Antibody Fv variants against a PE family protein from Amycolatopsis

Target sequence: MNASAPDDVRALLARLHTQLRLLIPALTITEGGRQAEVLLARLRESTNEAARTLSAVEPIVLAAIEEALRHAVAREHDEARTELLNAYHRLSVLIHREPRREEAAHERTRRWSISDTHPRADTG

Starting heavy (HC) and light (LC) chains, each numbered sequentially: VH: EVQLLESGGRLVQPGGSLTLSCAASGFTSGYSRMSWLRQAPGKGLEWVSGINLNFGRIYYAASVKGRFTISRDNSKNTLYLQMNSLTADDTAVYYCAKFVVDDDDDKETRYWGQGTLVTVSS VL: DIQMTQSPSTLSASVGDRVNITCRASQSIGNYVAWYQQKPGKAPKFLMYKASILHTGVPSRFSGSGSGTEFTLTISSLQPDDFATYYCQHDYDNPETFGQGTKVEIK

The two are predicted to dock like this:
Amino acid sequence: MNASAPDDVRALLARLHTQLRLLIPALTITEGGRQAEVLLARLRESTNEAARTLSAVEPIVLAAIEEALRHAVAREHDEARTELLNAYHRLSVLIHREPRREEAAHERTRRWSISDTHPRADTG
Amino acid sequence: EVQLLESGGRLVQPGGSLTLSCAASGFTSGYSRMSWLRQAPGKGLEWVSGINLNFGRIYYAASVKGRFTISRDNSKNTLYLQMNSLTADDTAVYYCAKFVVDDDDDKETRYWGQGTLVTVSS
Amino acid sequence: DIQMTQSPSTLSASVGDRVNITCRASQSIGNYVAWYQQKPGKAPKFLMYKASILHTGVPSRFSGSGSGTEFTLTISSLQPDDFATYYCQHDYDNPETFGQGTKVEIK
């Protein structure tokens, strides 16, 4: 099956980007509450599944995530957050890279979750 | 299907020690945690200790910290609770529980064993 | 540690009554609350999680609401099977403490 490699890689990077965005504040808020633990487990699983692709495409992102996971398991949350932020910023640059023009014209509907970046419920 | 079976509850003297076991069967994927909970006769539920199965972080209630040790044997899929310096306040039915969050739909499921009775009395 | 305080401790009700049980957390915990039903001599039965999401097989007369520090379990029309003790538990952080329980008794 020869799915478009840029679309598969883009979806992978977007998933990791979202997981990092959610995990960073969760590590700040609790000592090791359920939300942070769920997000850590998911990030580790996603990273393991993506390790081959990331090693080829973005080895610096892979290394940063793996280091962050080591720190988080050790309850070194400041150090973990630093590495997660490094990975997050690098993924942000990669995700906002323009797709090929012809593919973009036919595939404009890909829905990156904007709700993950705009909290709106607080004004009540 | 997850099944949990506690064992090891018995009568022990104050100051004594006891190890509880929880044999787990069935596979789960995604996030999971196993916990020990207890309920003294006629009293409410109390969370005692927990362990994250994905990366092994361990937590204790203040009432048991330093006296109880949670551990697991991955090869036997078995959770343990080593209880030391027991007092009458530790008399309870002890439950093993497993908490799971499904990767696909975030559905939470909680499995409980039948409980095992620990009695601490002279 | 986060404390969970239930009220009332005991509630007398008749079949058909609407029953509300309140659980208050000592700090904001989002919606990370679970509810359990327990009958004498039995293990607790899981009812719902995230304050309001019913576990599979729980009758629709059970509902939950709340976020932050105050949470409510509601039974819209009490049935004979519903006379039991109810517990809330948070899973926001560790330790994952329980409320002290609310016993629902026949009036």
């Amino acid at each position: 099956m020869n799915a478009s490699a840029p679309d598969d890689v883009r979806a992978l990077l977007a998933r990791l980007h979202t997981q990092l965005r959610l995990l960073i504040p969760a590590l700040t808020i609790t000592e090791g509450g359920r939300q942070a633990e769920v997000l850590l487990a998911r990030l580790r699983e996603s990273t393991n599944e993506a390790a081959r692709t990331l090693s080829a495409v973005e080895p610096i992102v892979l290394a940063a995530i793996e280091e962050a996971l080591r720190h988080a398991v050790a309850r070194e949350h400041d150090e973990a957050r630093t590495e997660l932020l490094n990975a997050y910023h690098r993924l942000s640059v990669l995700i906002h890279r323009e797709p090929r023009r012809e593919e973009a014209a036919h595939e404009r509907t890909r829905r990156w979750s904007i709700s993950d970046t705009h909290p709106r419920a607080d004004t009540g | 299907e997850v099944q949990l079976l506690e064992s090891g509850g018995r009568l022990v003297q104050p100051g004594g020690s006891l190890t509880l076991s929880c044999a787990a069967s069935g596979f789960t994927s995604g996030y999971s945690r196993m916990s020990w909970l207890r309920q003294a006769p006629g009293k409410g539920l109390e969370w005692v200790s927990g362990i994250n199965l994905n990366f092994g972080r361990i937590y204790y209630a203040a009432s048991v910290k330093g006296r109880f040790t949670i551990s697991r044997d991955n090869s036997k899929n078995t959770l343990y609770l080593q209880m030391n310096s027991l007092t009458a306040d530790d008399t309870a039915v002890y439950y093993c529980a497993k908490f799971v969050v499904d990767d696909d739909d975030d559905k939470e499921t909680r499995y409980w064993g039948q409980g095992t009775l620990v009695t601490v009395s002279s | 540690d986060i404390q969970m305080t239930q009220s009332p401790s005991t509630l007398s009700a008749s079949v058909g009554d609407r029953v509300n049980i309140t659980c208050r957390a000592s700090q904001s915990i989002g919606n990370y609350v679970a509810w359990y039903q327990q009958k004498p001599g039995k293990a607790p039965k899981f009812l719902m999680y995230k304050a309001s999401i019913l576990h599979t097989g729980v009758p629709s007369r059970f509902s939950g609401s709340g976020s932050g520090t105050e949470f409510t379990l509601t039974i819209s029309s009490l049935q004979p099977d519903d006379f039991a003790t109810y517990y809330c538990q948070h899973d926001y952080d560790n330790p994952e403490t329980f409320g002290q329980g609310t016993k629902v008794e026949i009036k």

All structures and binding effects here are computed rather than measured, and may be mistaken.

1. Engineered into the starting design, HC Y59R and LC Y92N together tighten predicted binding. HC Tyr59, in CDR-H2, hydrogen-bonds to the target's Glu37 and Gly32 backbone, whereas Arg makes no steady contact. In CDR-L3, LC Asn92 trades packing on target Thr30 for hydrogen bonding to the Glu31 backbone, and still bonds to the Arg34 backbone. The pose shifts: target Glu37 loses its bonds to HC Tyr31 and HC Arg33 but gains a salt bridge with HC Arg57. Neither edit can be credited alone, and the pair becomes the reference.

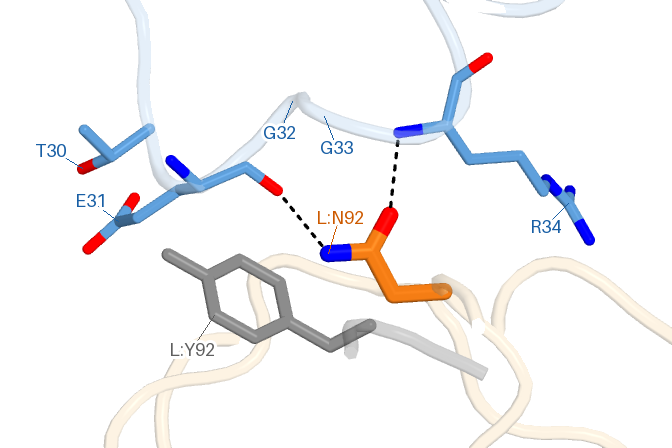
LC Y92N, old side chain gray and new orange, near target Thr30, Glu31 and Arg34 in blue, with the old binder laid onto the new pose. Each close-up shows one of several predicted models, with close polar atoms joined by dashes; the discussion ignores those that don't recur across predictions.

2. With HC F55L, the complex is expected to form about as readily. HC Phe55, in CDR-H2, lies against the target's helical residues Leu40, Ala41, Arg44 and Val73. The smaller Leu keeps only Leu40 and Val73. New contacts elsewhere may compensate, including HC Tyr31 on target Ala41 and a salt bridge from LC Asp93 to target Arg75. The reference stands.

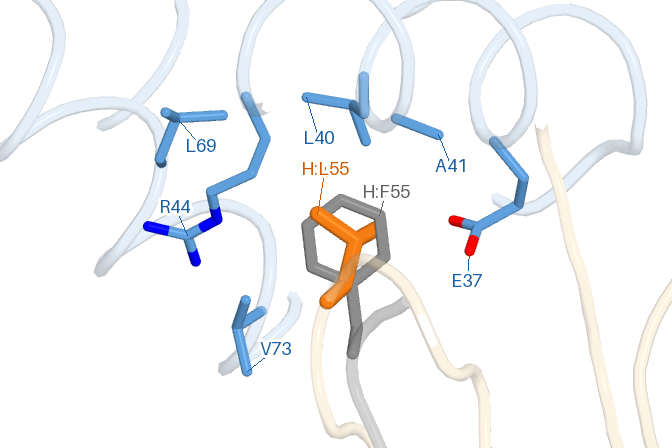
HC F55L with target Leu40, Ala41, Arg44 and Val73.

3. For HC R57F, predicted binding is steady. HC Arg57, also in CDR-H2, pairs with the target's Glu37 but sits against the like-charged Arg75. Phe gives up the salt bridge, removes the repulsion and packs against target Glu37, Val73 and Arg75. These effects may roughly cancel, and the edit is not kept.

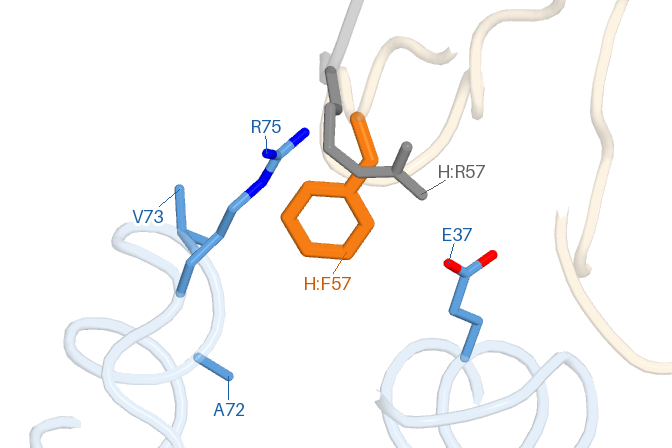
HC R57F with target Glu37, Val73 and Arg75.

4. Introduced into the reference, HC F55W preserves modelled binding. Trp retains the packing on target Leu40, Arg44 and Val73, loses Ala41 and adds a hydrogen bond to Glu37. The site appears to accept a larger ring without rewarding it, so Phe stays.

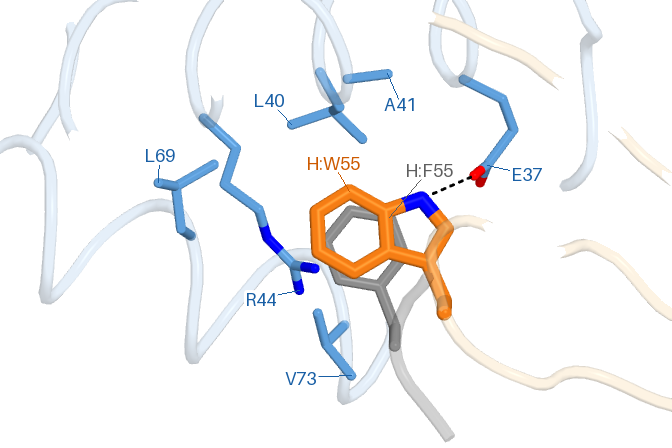
HC F55W with target Glu37, Leu40, Arg44 and Val73.

5. If the binder takes HC F55Y, the complex is predicted to form less readily. Tyr still packs against target Leu40, Arg44 and Val73, and hydrogen-bonds to the backbone of Leu40 and Ala41. Ala41 packing is lost, but the Leu and Trp variants tolerate that. Helical backbone groups usually have partners already, so these bonds may not repay stripping water from a hydroxyl. The edit is dropped.

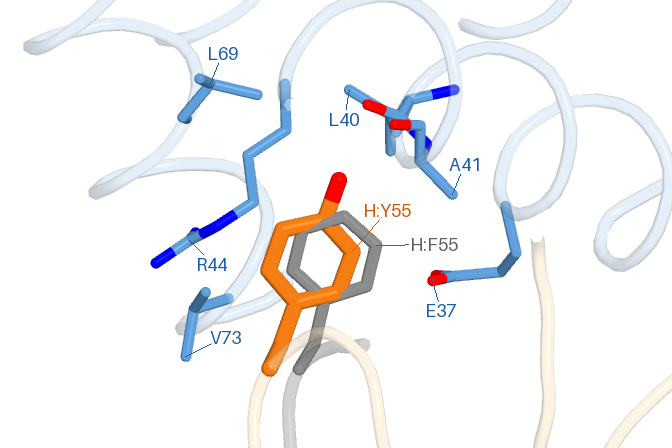
HC F55Y with target Leu40, Ala41, Arg44 and Val73.

6. For HC R57W, computed binding is stronger. Like Phe, Trp exchanges the salt bridge and the nearby like charge for packing on target Glu37, Val73 and Arg75. It also hydrogen-bonds to the Val73 backbone, and its ring NH and broader surface plausibly explain why it gains where Phe does not. The pose shifts, with HC Tyr31 again bonding to target Glu37. This variant becomes the reference.

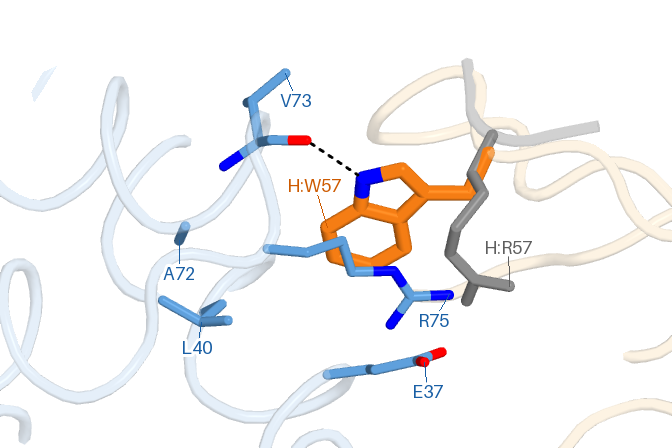
HC R57W with target Glu37, Val73 and Arg75.

7. Restoring the starting residues with HC R59Y and LC N92Y leaves predicted binding about level. In the reference, HC Arg59 lies near the target's like-charged Arg75. In a shifted pose, Tyr packs against that residue and hydrogen-bonds to it and to Glu37. LC Tyr92 returns to target Thr30 and keeps the main-chain bond to Arg34. The earlier advantage of this pair of edits thus seems to fade once HC Trp57 is present. The reference is unchanged.

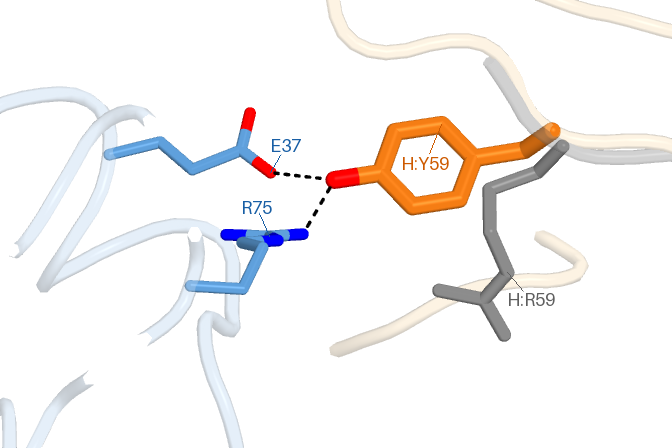
HC R59Y with target Glu37 and Arg75, the old binder laid onto the new pose.

8. With HC D103N and LC N92Y, the complex should form about as readily, by prediction. HC Asp103, in CDR-H3, forms a salt bridge with the target's Arg42 but lies near the acidic Glu45. Asn loses the bridge and hydrogen-bonds to Glu45, probably an even trade. The pose shifts, and LC Tyr92 only grazes the target from Ile29 to Arg34, without the backbone bonds. Neither edit is kept.

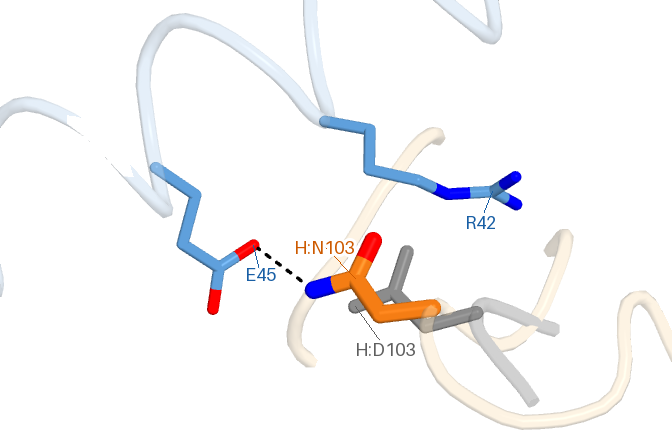
HC D103N with target Arg42 and Glu45.

9. For HC Y31L with HC D106Q, predicted binding is much weaker. HC Tyr31, in CDR-H1, rests on target Arg34, Glu37, Val38 and Ala41 and hydrogen-bonds to Glu37. Leu keeps only the packing on Glu37 and Val38. In CDR-H3, Gln gives up the salt bridge from HC Asp106 to target Arg42 and merely brushes Val38. As the pose shifts, HC Asp102 and HC Asp103 also release Arg42. Either edit or both could be responsible, and both are discarded.

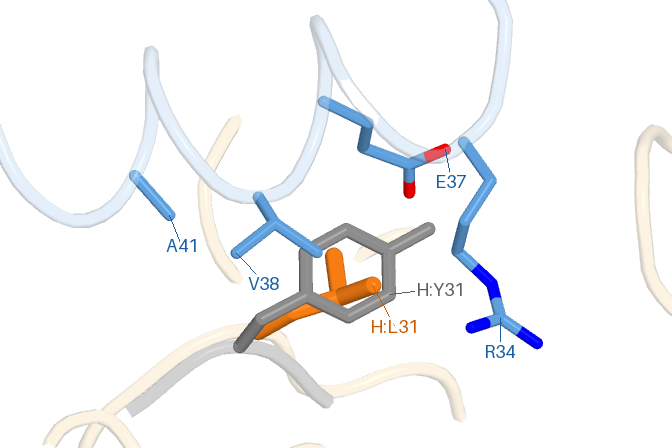
HC Y31L with target Arg34, Glu37, Val38 and Ala41.

10. On its own, LC N92Y maintains modelled binding. Tyr loses the side-chain hydrogen bond from LC Asn92 to the target's Arg34 backbone, but keeps the bond between the main chains and packs on Gly32 in the adjoining loop. A main-chain bond needs no particular side chain, which may contribute to the tolerance here. Asn stays.

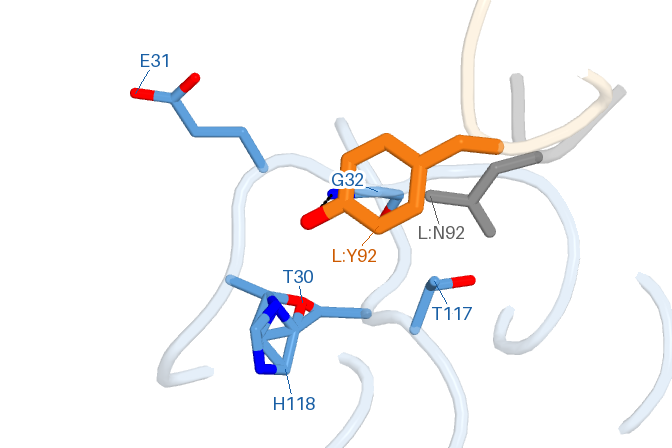
LC N92Y near target Thr30, Glu31 and Gly32, the old binder laid onto the new pose.

11. If the binder undergoes HC Y31T and HC F55I, the complex is expected to form far less readily. HC Thr31 reaches only target Val38 and Ala41, losing Arg34 and Glu37. HC Ile55 touches target Glu37, Leu40 and Ala41 but leaves Arg44 and Val73. The pose shifts, and a salt bridge from HC Arg33 to target Glu37 does not make up the loss. Smaller, branched side chains probably cover these helices less well than rings, though the edits cannot be separated. Neither is kept.

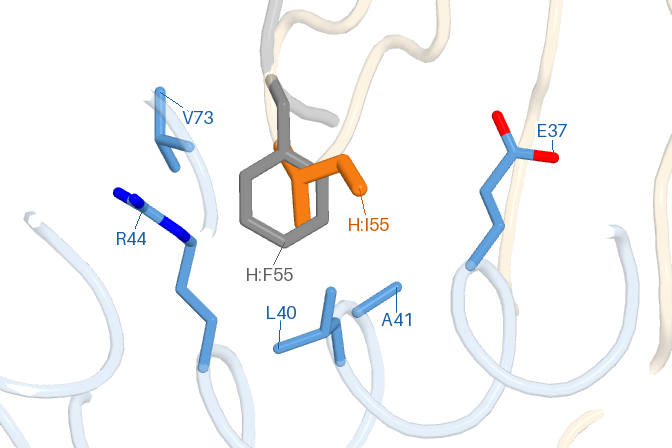
HC F55I with target Glu37, Leu40, Ala41, Arg44 and Val73.

12. For HC V101I with HC D103G, computed binding holds steady. In CDR-H3, HC Val101 packs on the target's Val38, while the larger Ile makes only glancing contact. HC Gly103 replaces the salt bridge to target Arg42 with a main-chain hydrogen bond and carries no charge to repel Glu45. That relief may offset the looser packing, which includes HC Tyr31 and HC Phe99 leaving target Arg34. The reference stands.

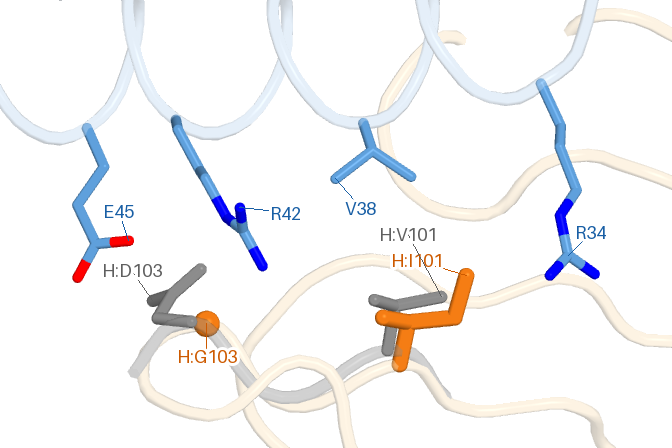
HC V101I and HC D103G with target Arg34, Val38, Arg42 and Glu45.

13. Made alone, HC D103N preserves predicted binding. The pose shifts, and Asn again trades the salt bridge with target Arg42 for a hydrogen bond to Glu45. This supports the inference that an acid placed between opposite charges brings little net benefit. The edit is not carried forward.

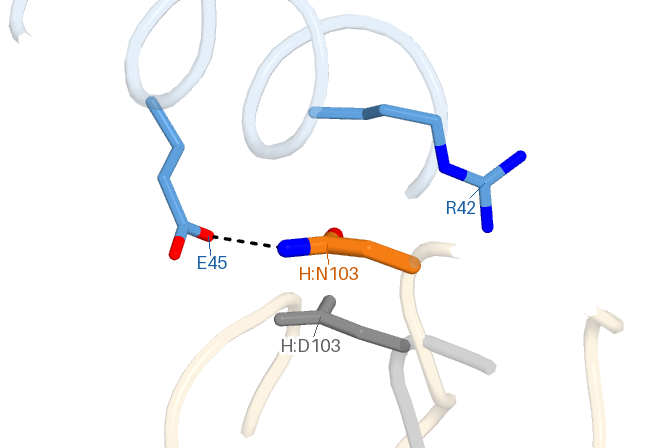
HC D103N between target Arg42 and Glu45.

14. With HC F55R and LC D91T, the complex is predicted to form far less readily. The variant has no reliable modelled pose, so its contacts cannot be read. The first edit puts a positive charge where HC Phe55 meets a largely nonpolar patch beside target Arg44. The second removes the CDR-L3 acid, LC Asp91, that pairs with target Arg34. Either could be costly, and both are dropped.

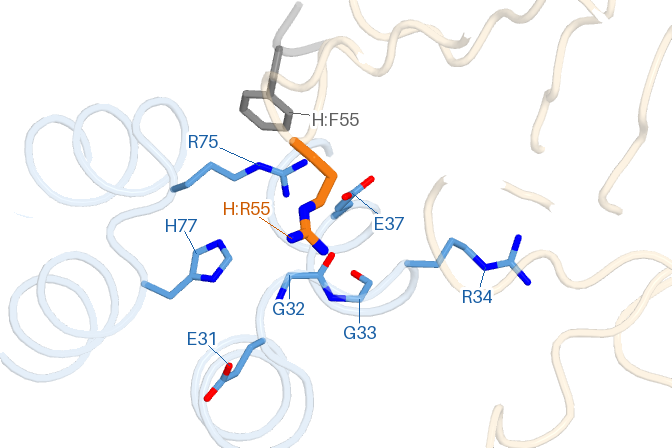
HC F55R, with the variant laid onto the earlier design's pose and target Arg34, Glu37 and Arg75 among the residues drawn.

15. For HC F55L, now alongside HC Trp57, predicted binding is lower. Leu touches only target Leu40, giving up Ala41, Arg44 and Val73, and HC Tyr31 loses its packing on target Arg34. In variant 2, the same edit keeps Val73 and gains contacts elsewhere, so tolerance of Leu seems to depend on the surrounding residues and pose. Phe stays.

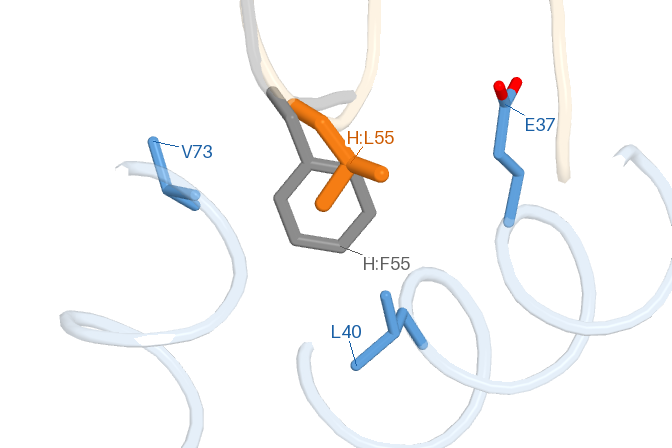
HC F55L with target Glu37, Leu40 and Val73, the old binder laid onto the new pose.

The best design is variant 6, carrying HC Y59R, HC R57W and LC Y92N. It is predicted to bind far better than the start, with moderate confidence in the modelled interface.

Final sequences: VH: EVQLLESGGRLVQPGGSLTLSCAASGFTSGYSRMSWLRQAPGKGLEWVSGINLNFGWIRYAASVKGRFTISRDNSKNTLYLQMNSLTADDTAVYYCAKFVVDDDDDKETRYWGQGTLVTVSS VL: DIQMTQSPSTLSASVGDRVNITCRASQSIGNYVAWYQQKPGKAPKFLMYKASILHTGVPSRFSGSGSGTEFTLTISSLQPDDFATYYCQHDNDNPETFGQGTKVEIK

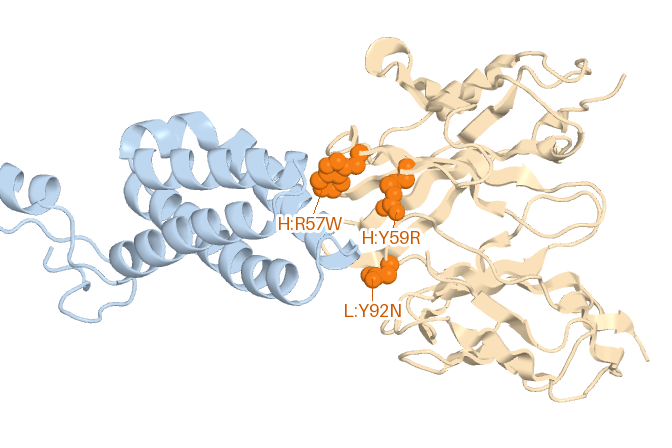
The final complex, target pale blue and binder pale orange, with side chains that differ from the start as orange spheres.

The predictions favor aromatic side chains across the target's helices. At HC 57 they favor Trp, which packs on target Glu37, Val73 and Arg75 and can bond to the backbone. At HC 55 they favor Phe on target Leu40, Ala41, Arg44 and Val73, with Trp tolerated alongside HC Arg57. Tyr is disfavored there, as is Leu once HC Trp57 is present. HC Tyr31 looks worth keeping against target Glu37 and Val38, although its replacements occur only in paired edits.

The target's arginines are met by acids: LC Asp91 and HC Glu108 at Arg34, and HC Asp106 at Arg42. Variants removing LC Asp91 or HC Asp106 are predicted to bind much more weakly, each with another edit present, while HC Glu108 is untested. HC 103, close to target Glu45, need not be charged, and HC 59 and LC 92 accept their starting Tyr in the final design.

The predictions argue most strongly against shrinking both rings at HC 31 and HC 55, or losing either ring together with an acid that holds a target arginine.